# Nanobody substitutions against a DUF2470 domain-containing protein

A tryptophan on a β-strand is the landmark of this site on a DUF2470 domain-containing protein from Gemmatimonadota. The binder is a 115-residue nanobody. All structures and outcomes here reflect a computational model's view of the interface, and none is a laboratory measurement.

Target sequence: MTTETTSALAPADVLAATRDFFLGDDRMVDAWVDTESDTHIAFCTFRGNLSVAAFPDPAGPDGTRIRVTTLREEGIVPRLLAYLALAHARPSNVGP

Starting nanobody: EVQLVESGGGLVQTGDSLRLSCAASGSISSSDNVAWFRQAPGKQRELVARVLGDGSTGYADFAKVRFTISRDTAKQTVYLQMSSLRPEDTAVYYCAVQRRTTNYWGQGTQVTVSS

Folding the sequences together gives this model.
């Protein structure tokens, strides 16, 4: 399954937020980083796998294109995308 | 830094048992999470079993009945006991340690199960 969306976050910030979703405080899925690069992060889970790729998209509405690809973790994709949307609404440079 | 070395792999028959070991050269804290992965030729790497810092264990469906993960913090070693092995368990098995946000991987040990 592959799902695409956009974000105003830079590609690196999308990948960091993805890492925080899977490895942060609310760990709802046993997920472990398999591979990563400047443009993607991929996880193994007990049921399958999930990867997030983030690319510059300067012609797009938000500047970054996100592609989520998964085997057997389709149910988590809406939650991940909602989490990424919250990270977009909460930029890393939010004042105190 | 943690360096991990897996051992205990080999060629076995369907129905056999194997115990994999993962020795760590650096300190593994009791709060570190540890796991076993496997990767068959041409397949993506998959999570087999893990034990969290709080001692809780988790298993993939294919492993729940047949495999047991354990750790011995005093010996800095993680184990995977595999029973009732099947040809589909043939893979390179990797040990992993997750410390905060950093994963450390071993080089893998080959397990081959003939019918």
């Amino acid at each position: 399954m592959t799902t695409e969306t956009t974000s105003a976050l830079a590609p690196a910030d999308v990948l960091a937020a993805t890492r925080d979703f899977f490895l942060g405080d609310d760990r709802m899925v046993d997920a472990w980083v398999d591979t990563e690069s400047d443009t993607h992060i991929a996880f193994c889970t007990f049921r399958g796998n999930l990867s997030v790729a983030a690319f510059p998209d300067p012609a797009g509405p938000d500047g970054t294109r996100i592609r989520v690809t998964t085997l057997r973790e389709e149910g988590i994709v809406p939650r991940l995308l909602a989490y990424l949307a919250l990270a977009h609404a909460r930029p890393s440079n939010v004042g105190p | 830094e943690v360096q991990l070395v897996e051992s205990g792999g080999g060629l076995v028959q369907t129905g056999d048992s194997l115990r994999l070991s993962c020795a760590a050269s650096g300190s593994i804290s009791s709060s570190d999470n540890v796991a076993w992965f496997r990767q068959a030729p041409g397949k993506q790497r998959e999570l087999v079993a893990r034990v969290l810092g709080d001692g809780s264990t988790g298993y993939a469906d294919f492993a729940k009945v047949r495999f047991t993960i354990s750790r011995d913090t005093a010996k800095q070693t993680v184990y995977l006991q595999m029973s009732s092995l099947r040809p589909e368990d043939t893979a390179v098995y990797y040990c992993a340690v997750q410390r905060r946000t950093t994963n450390y991987w071993g080089q893998g040990t080959q397990v081959t199960v003939s019918s």

Numbering is sequential along each chain and follows no antibody scheme. Initially, binder N33, A35, F37, L47, R50 and Q98 surround the tryptophan, target W32. Binder R45 and R50 form salt bridges with target D34 and D30, respectively. Each mutant is compared with the parent sequence, meaning the best design so far.

## 1. Positions 58 and 96

With G to W at position 58 (CDR2) and A to Y at position 96 (CDR3), predicted affinity moves sharply downward. Binder G58 only grazes target F46, as binder A96 does target W32. The mutant has no reliable pose, so crowding by either new ring remains conjecture.

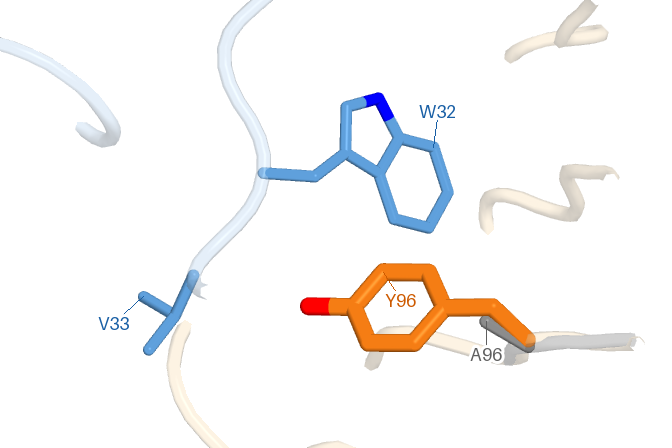
A to Y at binder position 96, overlaid on the parent pose near target W32 and V33, with the old side chain gray, the new one orange and target residues blue. Only one of the repeated predictions is pictured each time, with dashes for its possible hydrogen bonds; a bond that most other predictions lack is treated as absent in the text.

## 2. Positions 52 and 59

The binder with L to Y at position 52 and Y to G at position 59, both in CDR2, is predicted to underperform the parent sequence. Binder L52 has no stable target contact, and Y59 merely brushes target F46. These marginal contacts do not explain the decline, and the mutant cannot be placed confidently.

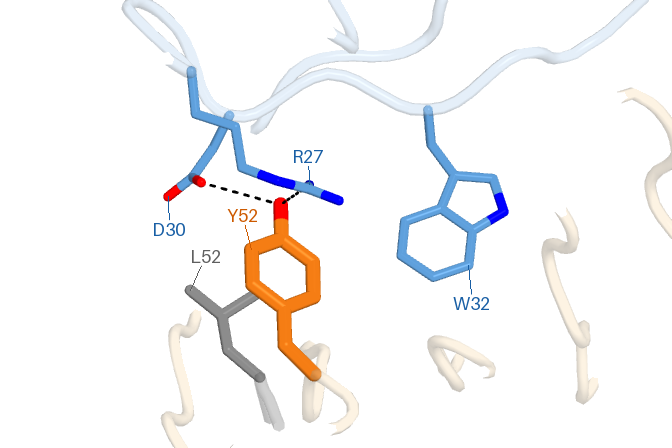
L to Y at binder position 52, with target R27, D30 and W32.

## 3. Positions 98 and 101

Versus the parent sequence, the mutant with Q to R at position 98 and T to M at position 101, both in CDR3, is probably the stronger binder. Binder Q98 packs only against target W32. R98 also reaches target L23 and V29 and hydrogen-bonds to the backbone of M28 and A31. Binder M101 keeps threonine's packing and backbone hydrogen bond with target R19 and extends along the helix to D20 and L23. Binder L52 gains target V29, while binder R50 leaves target W32.

Arginine offers a long aliphatic stem and a tip that donates hydrogen bonds, and methionine adds flexible nonpolar surface. Either or both may account for the gain. This mutant becomes the parent sequence.

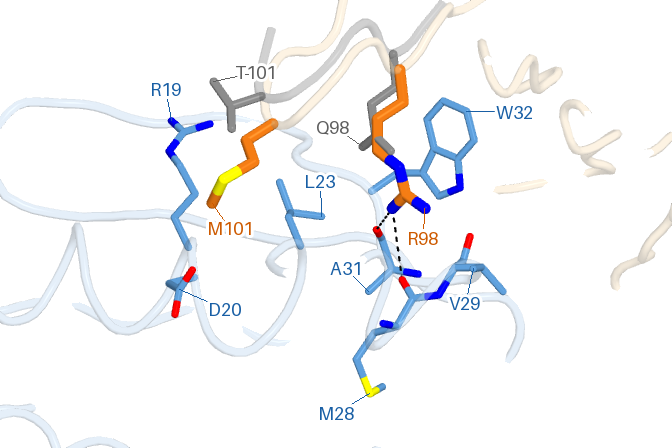
Q to R at binder position 98 and T to M at 101, with target R19, D20, L23, M28, V29, A31 and W32.

## 4. Positions 52 and 96

In the model, L to E at position 52 with A to P at position 96 appears to compromise binding severely. Binder E52 trades packing on target V29 for a salt bridge with target R27, but lies near the like charge of target D30. Binder P96, like alanine, touches target W32. The pose shifts, breaking the salt bridge from binder R50 to target D30 and bringing binder R98 near target R19. Repulsion and proline's backbone constraint may both contribute.

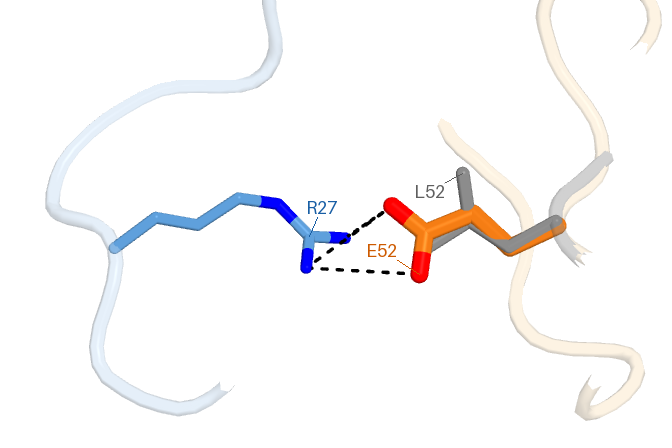
L to E at binder position 52 beside target R27, with the parent overlaid on the new pose.

## 5. Positions 59 and 98

Under Y to N at position 59 and R to Y at position 98, computed affinity falls steeply. No dependable pose emerges. Binder Y59 contributes little direct contact, whereas R98 bonds to the target backbone at M28 and A31, an arrangement a rigid ring may not reproduce.

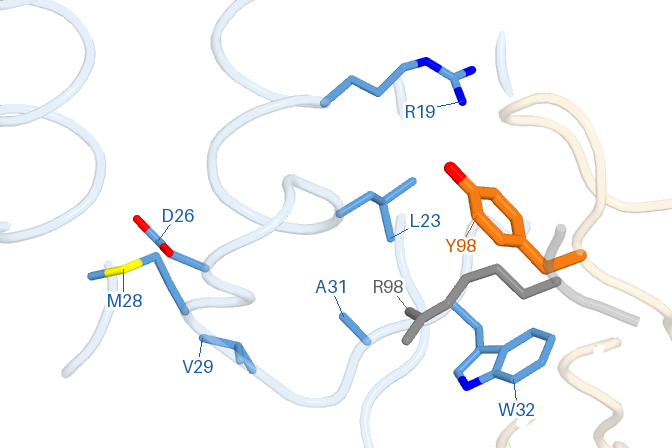
R to Y at binder position 98, with target R19, L23, D26, M28, V29, A31 and W32.

## 6. Positions 52 and 59

The binder with L to P at position 52 and Y to N at position 59 is expected to trail the parent sequence. Binder P52 loses leucine's contact with target V29, while N59 still skims target F46. Binder N33, L47 and A60 lose packing on target W32, T45 and F46, respectively, which new contacts elsewhere apparently do not offset. Proline may distort CDR2.

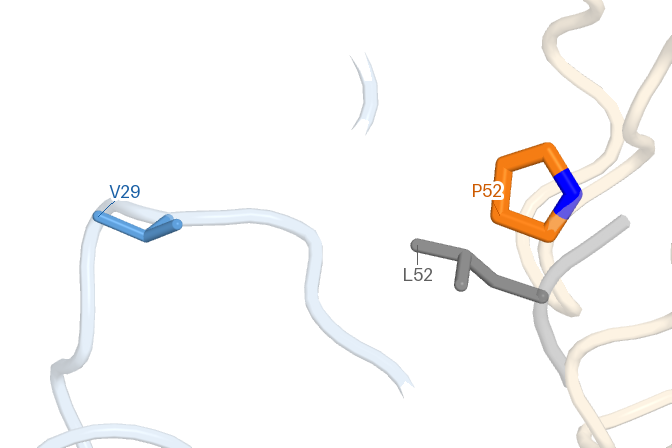
L to P at binder position 52, with target V29.

## 7. Positions 34 and 98

Against the parent sequence, the mutant with V to T at position 34 (CDR1) and R to W at position 98 is probably a far weaker binder. Binder V34 scarcely meets target W32, so losing R98's packing and hydrogen bonds is the more obvious suspect. Without a credible pose, an effect of threonine on the nanobody's fold cannot be excluded.

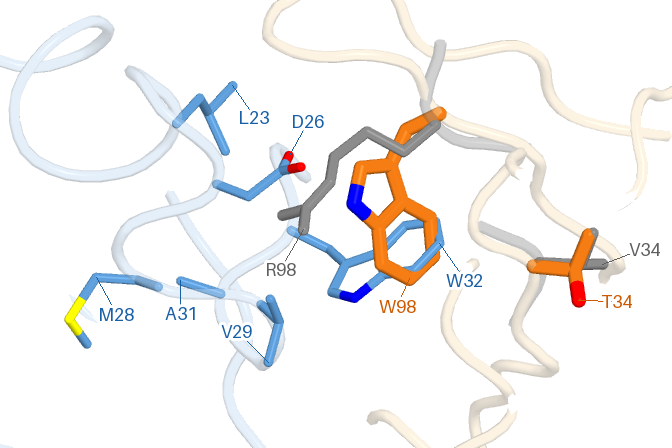
R to W at binder position 98 and V to T at 34, overlaid on the parent pose with target L23, D26, M28, V29, A31 and W32.

## 8. Positions 58 and 103

G to L at position 58 with N to R at position 103 (CDR3) appears to impair predicted binding greatly. The substitutions add bulk near target F46 and replace the binder amide that hydrogen-bonds to the backbone of target V33. Either could matter, and the mutant's placement is uncertain.

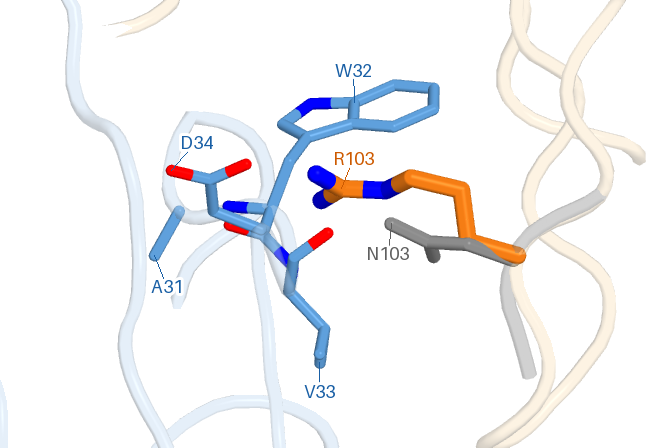
N to R at binder position 103, overlaid on the parent pose with target A31, W32, V33 and D34.

## 9. Positions 50 and 103

With R to K at position 50 (CDR2) and N to K at position 103, modelled affinity drops markedly. The pose is unresolved. Binder R50 pairs with target D30 and lies against F46; lysine retains the charge but lacks the flat guanidinium group. At 103, it cannot accept a backbone hydrogen bond as an amide can.

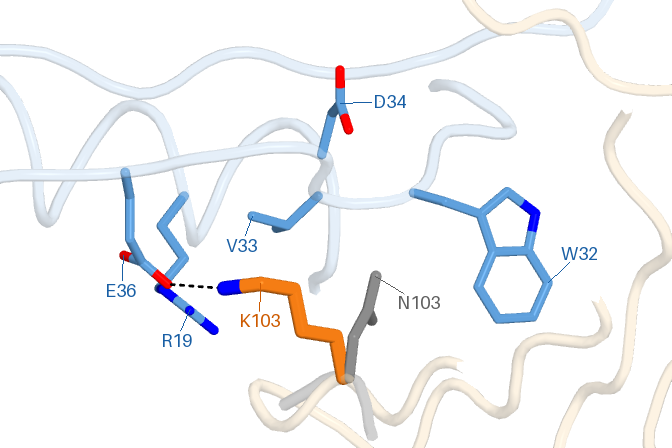
N to K at binder position 103, with target R19, W32, V33, D34 and E36.

## 10. Positions 52 and 103

The binder with L to M at position 52 and N to R at position 103 is predicted to fall far short of the parent sequence. Binder M52 only brushes target V29, which leucine packs against, and W32. Binder R103 loses the bond to target V33 and finds no lasting partner. The pose shifts, and binder M101 loses its backbone bond to target R19, suggesting that an amide at 103 helps seat CDR3.

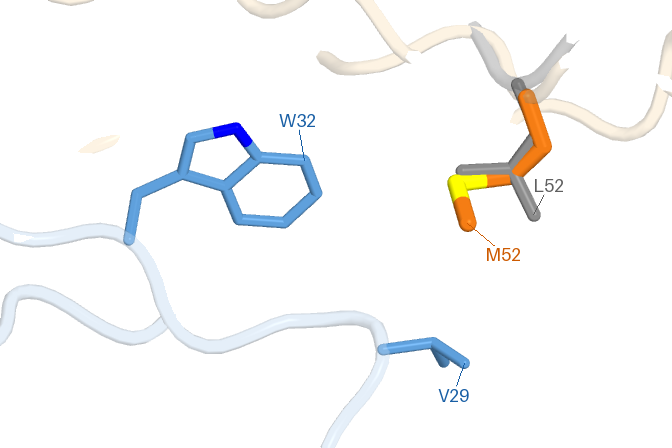
L to M at binder position 52, with target V29 and W32.

## 11. Positions 50 and 98

Versus the parent sequence, the mutant with R to S at position 50 and R to Y at position 98 probably binds much more weakly. Binder S50 touches target W32 but forfeits the D30 salt bridge and F46 packing. Binder Y98 retains target L23 and W32 and hydrogen-bonds to R19, yet loses V29 and the backbone bonds to M28 and A31. Releasing this target loop at both positions plausibly explains the decline.

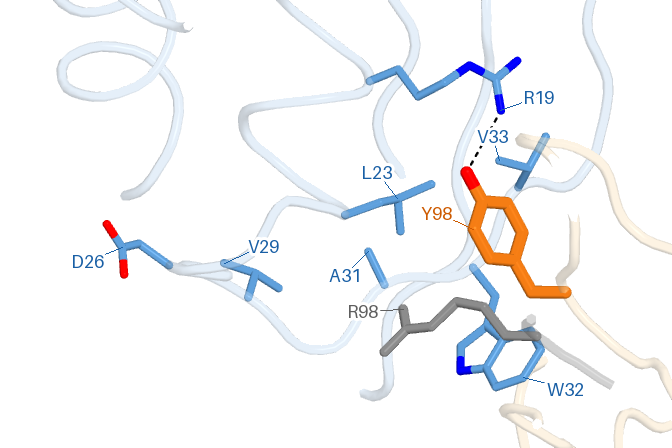
R to Y at binder position 98, with target R19, L23, D26, V29, A31, W32 and V33.

## 12. Positions 33 and 98

In the model, N to L at position 33 (CDR1) with R to H at position 98 appears to weaken binding greatly. Binder L33 keeps target W32 and adds L23. Binder H98 stays on target W32 but exchanges arginine's other partners for V33 and a hydrogen bond to E36. The shifted pose puts binder R50 near the like-charged target R27. Histidine may be too short to hold the original loop contacts.

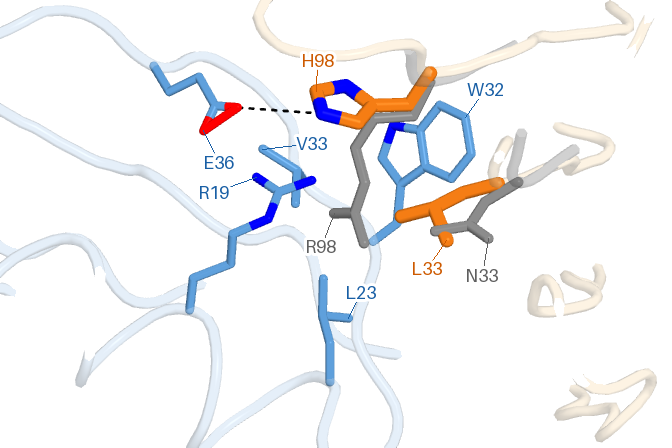
R to H at binder position 98 and N to L at 33, with target R19, L23, W32, V33 and E36 and the parent overlaid on the new pose.

## 13. Positions 35 and 101

Under A to M at position 35 (CDR1) and M to W at position 101, predicted affinity moves far downward. Binder A35 already meets target W32, and M101 lies along the target helix. Larger side chains could crowd either spot, but no trustworthy pose is available to show it.

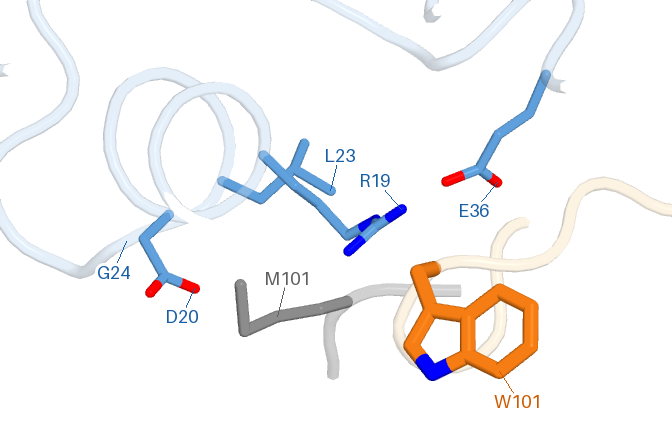
M to W at binder position 101, with target R19, D20, L23, G24 and E36.

## 14. Positions 50 and 59

The binder with R to Y at position 50 and Y to H at position 59 is expected to underperform the parent sequence by a wide margin. It has no convincing pose. Tyrosine cannot replace binder R50's salt bridge with target D30, a likelier cost than altering binder Y59's slight contact with target F46.

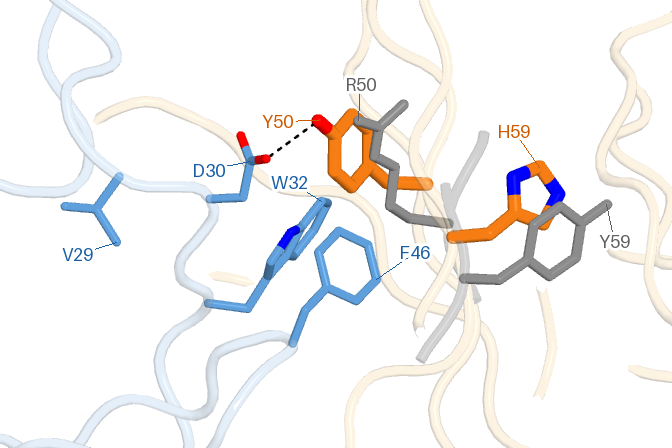
R to Y at binder position 50 and Y to H at 59, with target V29, D30, W32 and F46.

## 15. Positions 59 and 103

Against the parent sequence, the mutant with Y to I at position 59 and N to Q at position 103 is probably the stronger binder. Binder I59, like tyrosine, only skims target F46. Binder Q103 preserves the hydrogen bond to the backbone of target V33 and adds packing on that residue, plausibly through its extra methylene.

Binder N33 and R45 gain hydrogen bonds to target D26 and the D34 backbone, respectively. Binder R50 regains target W32, while binder R98 loses target V29. The contacts point toward glutamine, although an indirect benefit from isoleucine remains possible. This mutant becomes the parent sequence.

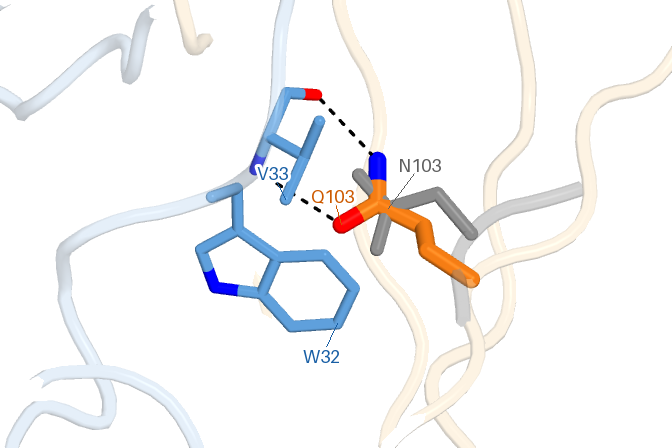
N to Q at binder position 103, with target W32 and V33.

## 16. Positions 98 and 103

R to Q at position 98 with Q to N at position 103 appears to compromise computed binding severely. Binder Q98 keeps target W32 and hydrogen-bonds to R27, but gives up L23 and the M28 and A31 backbone. Binder N103 still bonds to target V33 without packing on it. Both shorter side chains seem to engage less of the site, and binder N33 also loses target D26.

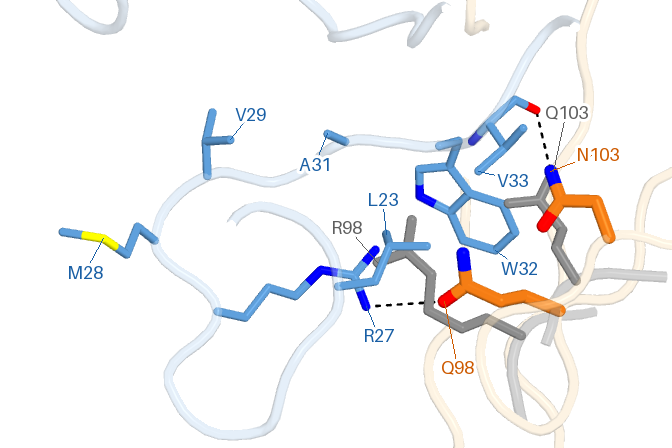
R to Q at binder position 98 and Q to N at 103, with target L23, R27, M28, V29, A31, W32 and V33.

## 17. Positions 33 and 98

With N to Q at position 33 and R to Q at position 98, predicted affinity falls sharply. Binder Q33 stays on target W32 but swaps the D26 hydrogen bond for packing on R27. Binder Q98 again bonds to target R27 at the expense of L23, M28 and A31. The recurring loss implicates position 98, though it is never changed alone.

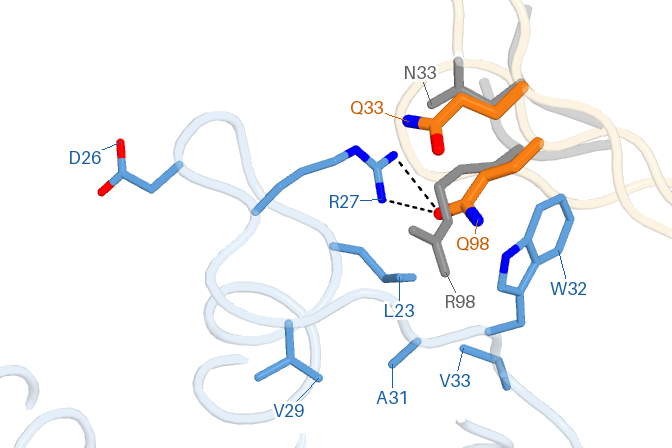
R to Q at binder position 98 and N to Q at 33, with target L23, D26, R27, V29, A31, W32 and V33.

## The resulting design

Mutant 15 is the best overall, carrying Y to I at position 59, Q to R at 98, T to M at 101 and N to Q at 103. It is predicted to bind far better than the starting nanobody, with moderate confidence in its interface.

Final sequence: EVQLVESGGGLVQTGDSLRLSCAASGSISSSDNVAWFRQAPGKQRELVARVLGDGSTGIADFAKVRFTISRDTAKQTVYLQMSSLRPEDTAVYYCAVRRRMTQYWGQGTQVTVSS

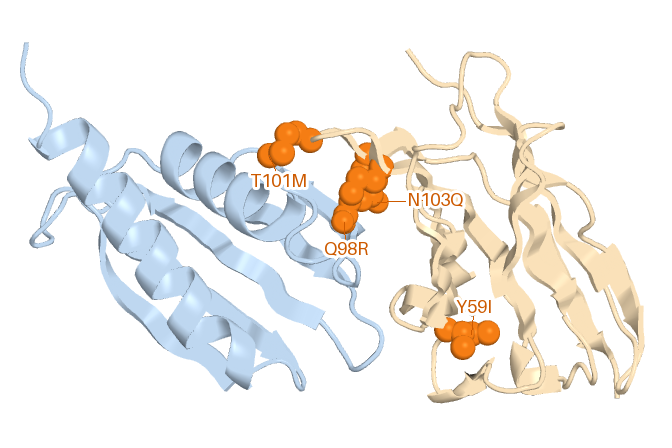
The final complex, with the target pale blue, the binder pale orange and side chains that differ from the start as orange spheres.

## What the predictions favor

The predictions favor enclosing target W32 with small binder residues at 35 and 96, supported by framework F37 and L47. In CDR3, they favor arginine at 98 to reach the target backbone at M28 and A31, flexible methionine at 101 along the target helix, and a neutral amide, preferably glutamine, at 103 against target V33.

The favored design also retains binder R45 and R50 opposite target D34 and D30, binder N33 beside target D26, and binder L52 on target V29. Its isoleucine at 59 has no clear interface role.

The predictions disfavor replacing binder R50 or R98, adding bulk at 35, 58, 96 or 101, placing a positive charge at 103, and introducing proline at 52 or 96 or an acid at 52. Because every mutant carries paired substitutions, each single-position preference remains an inference.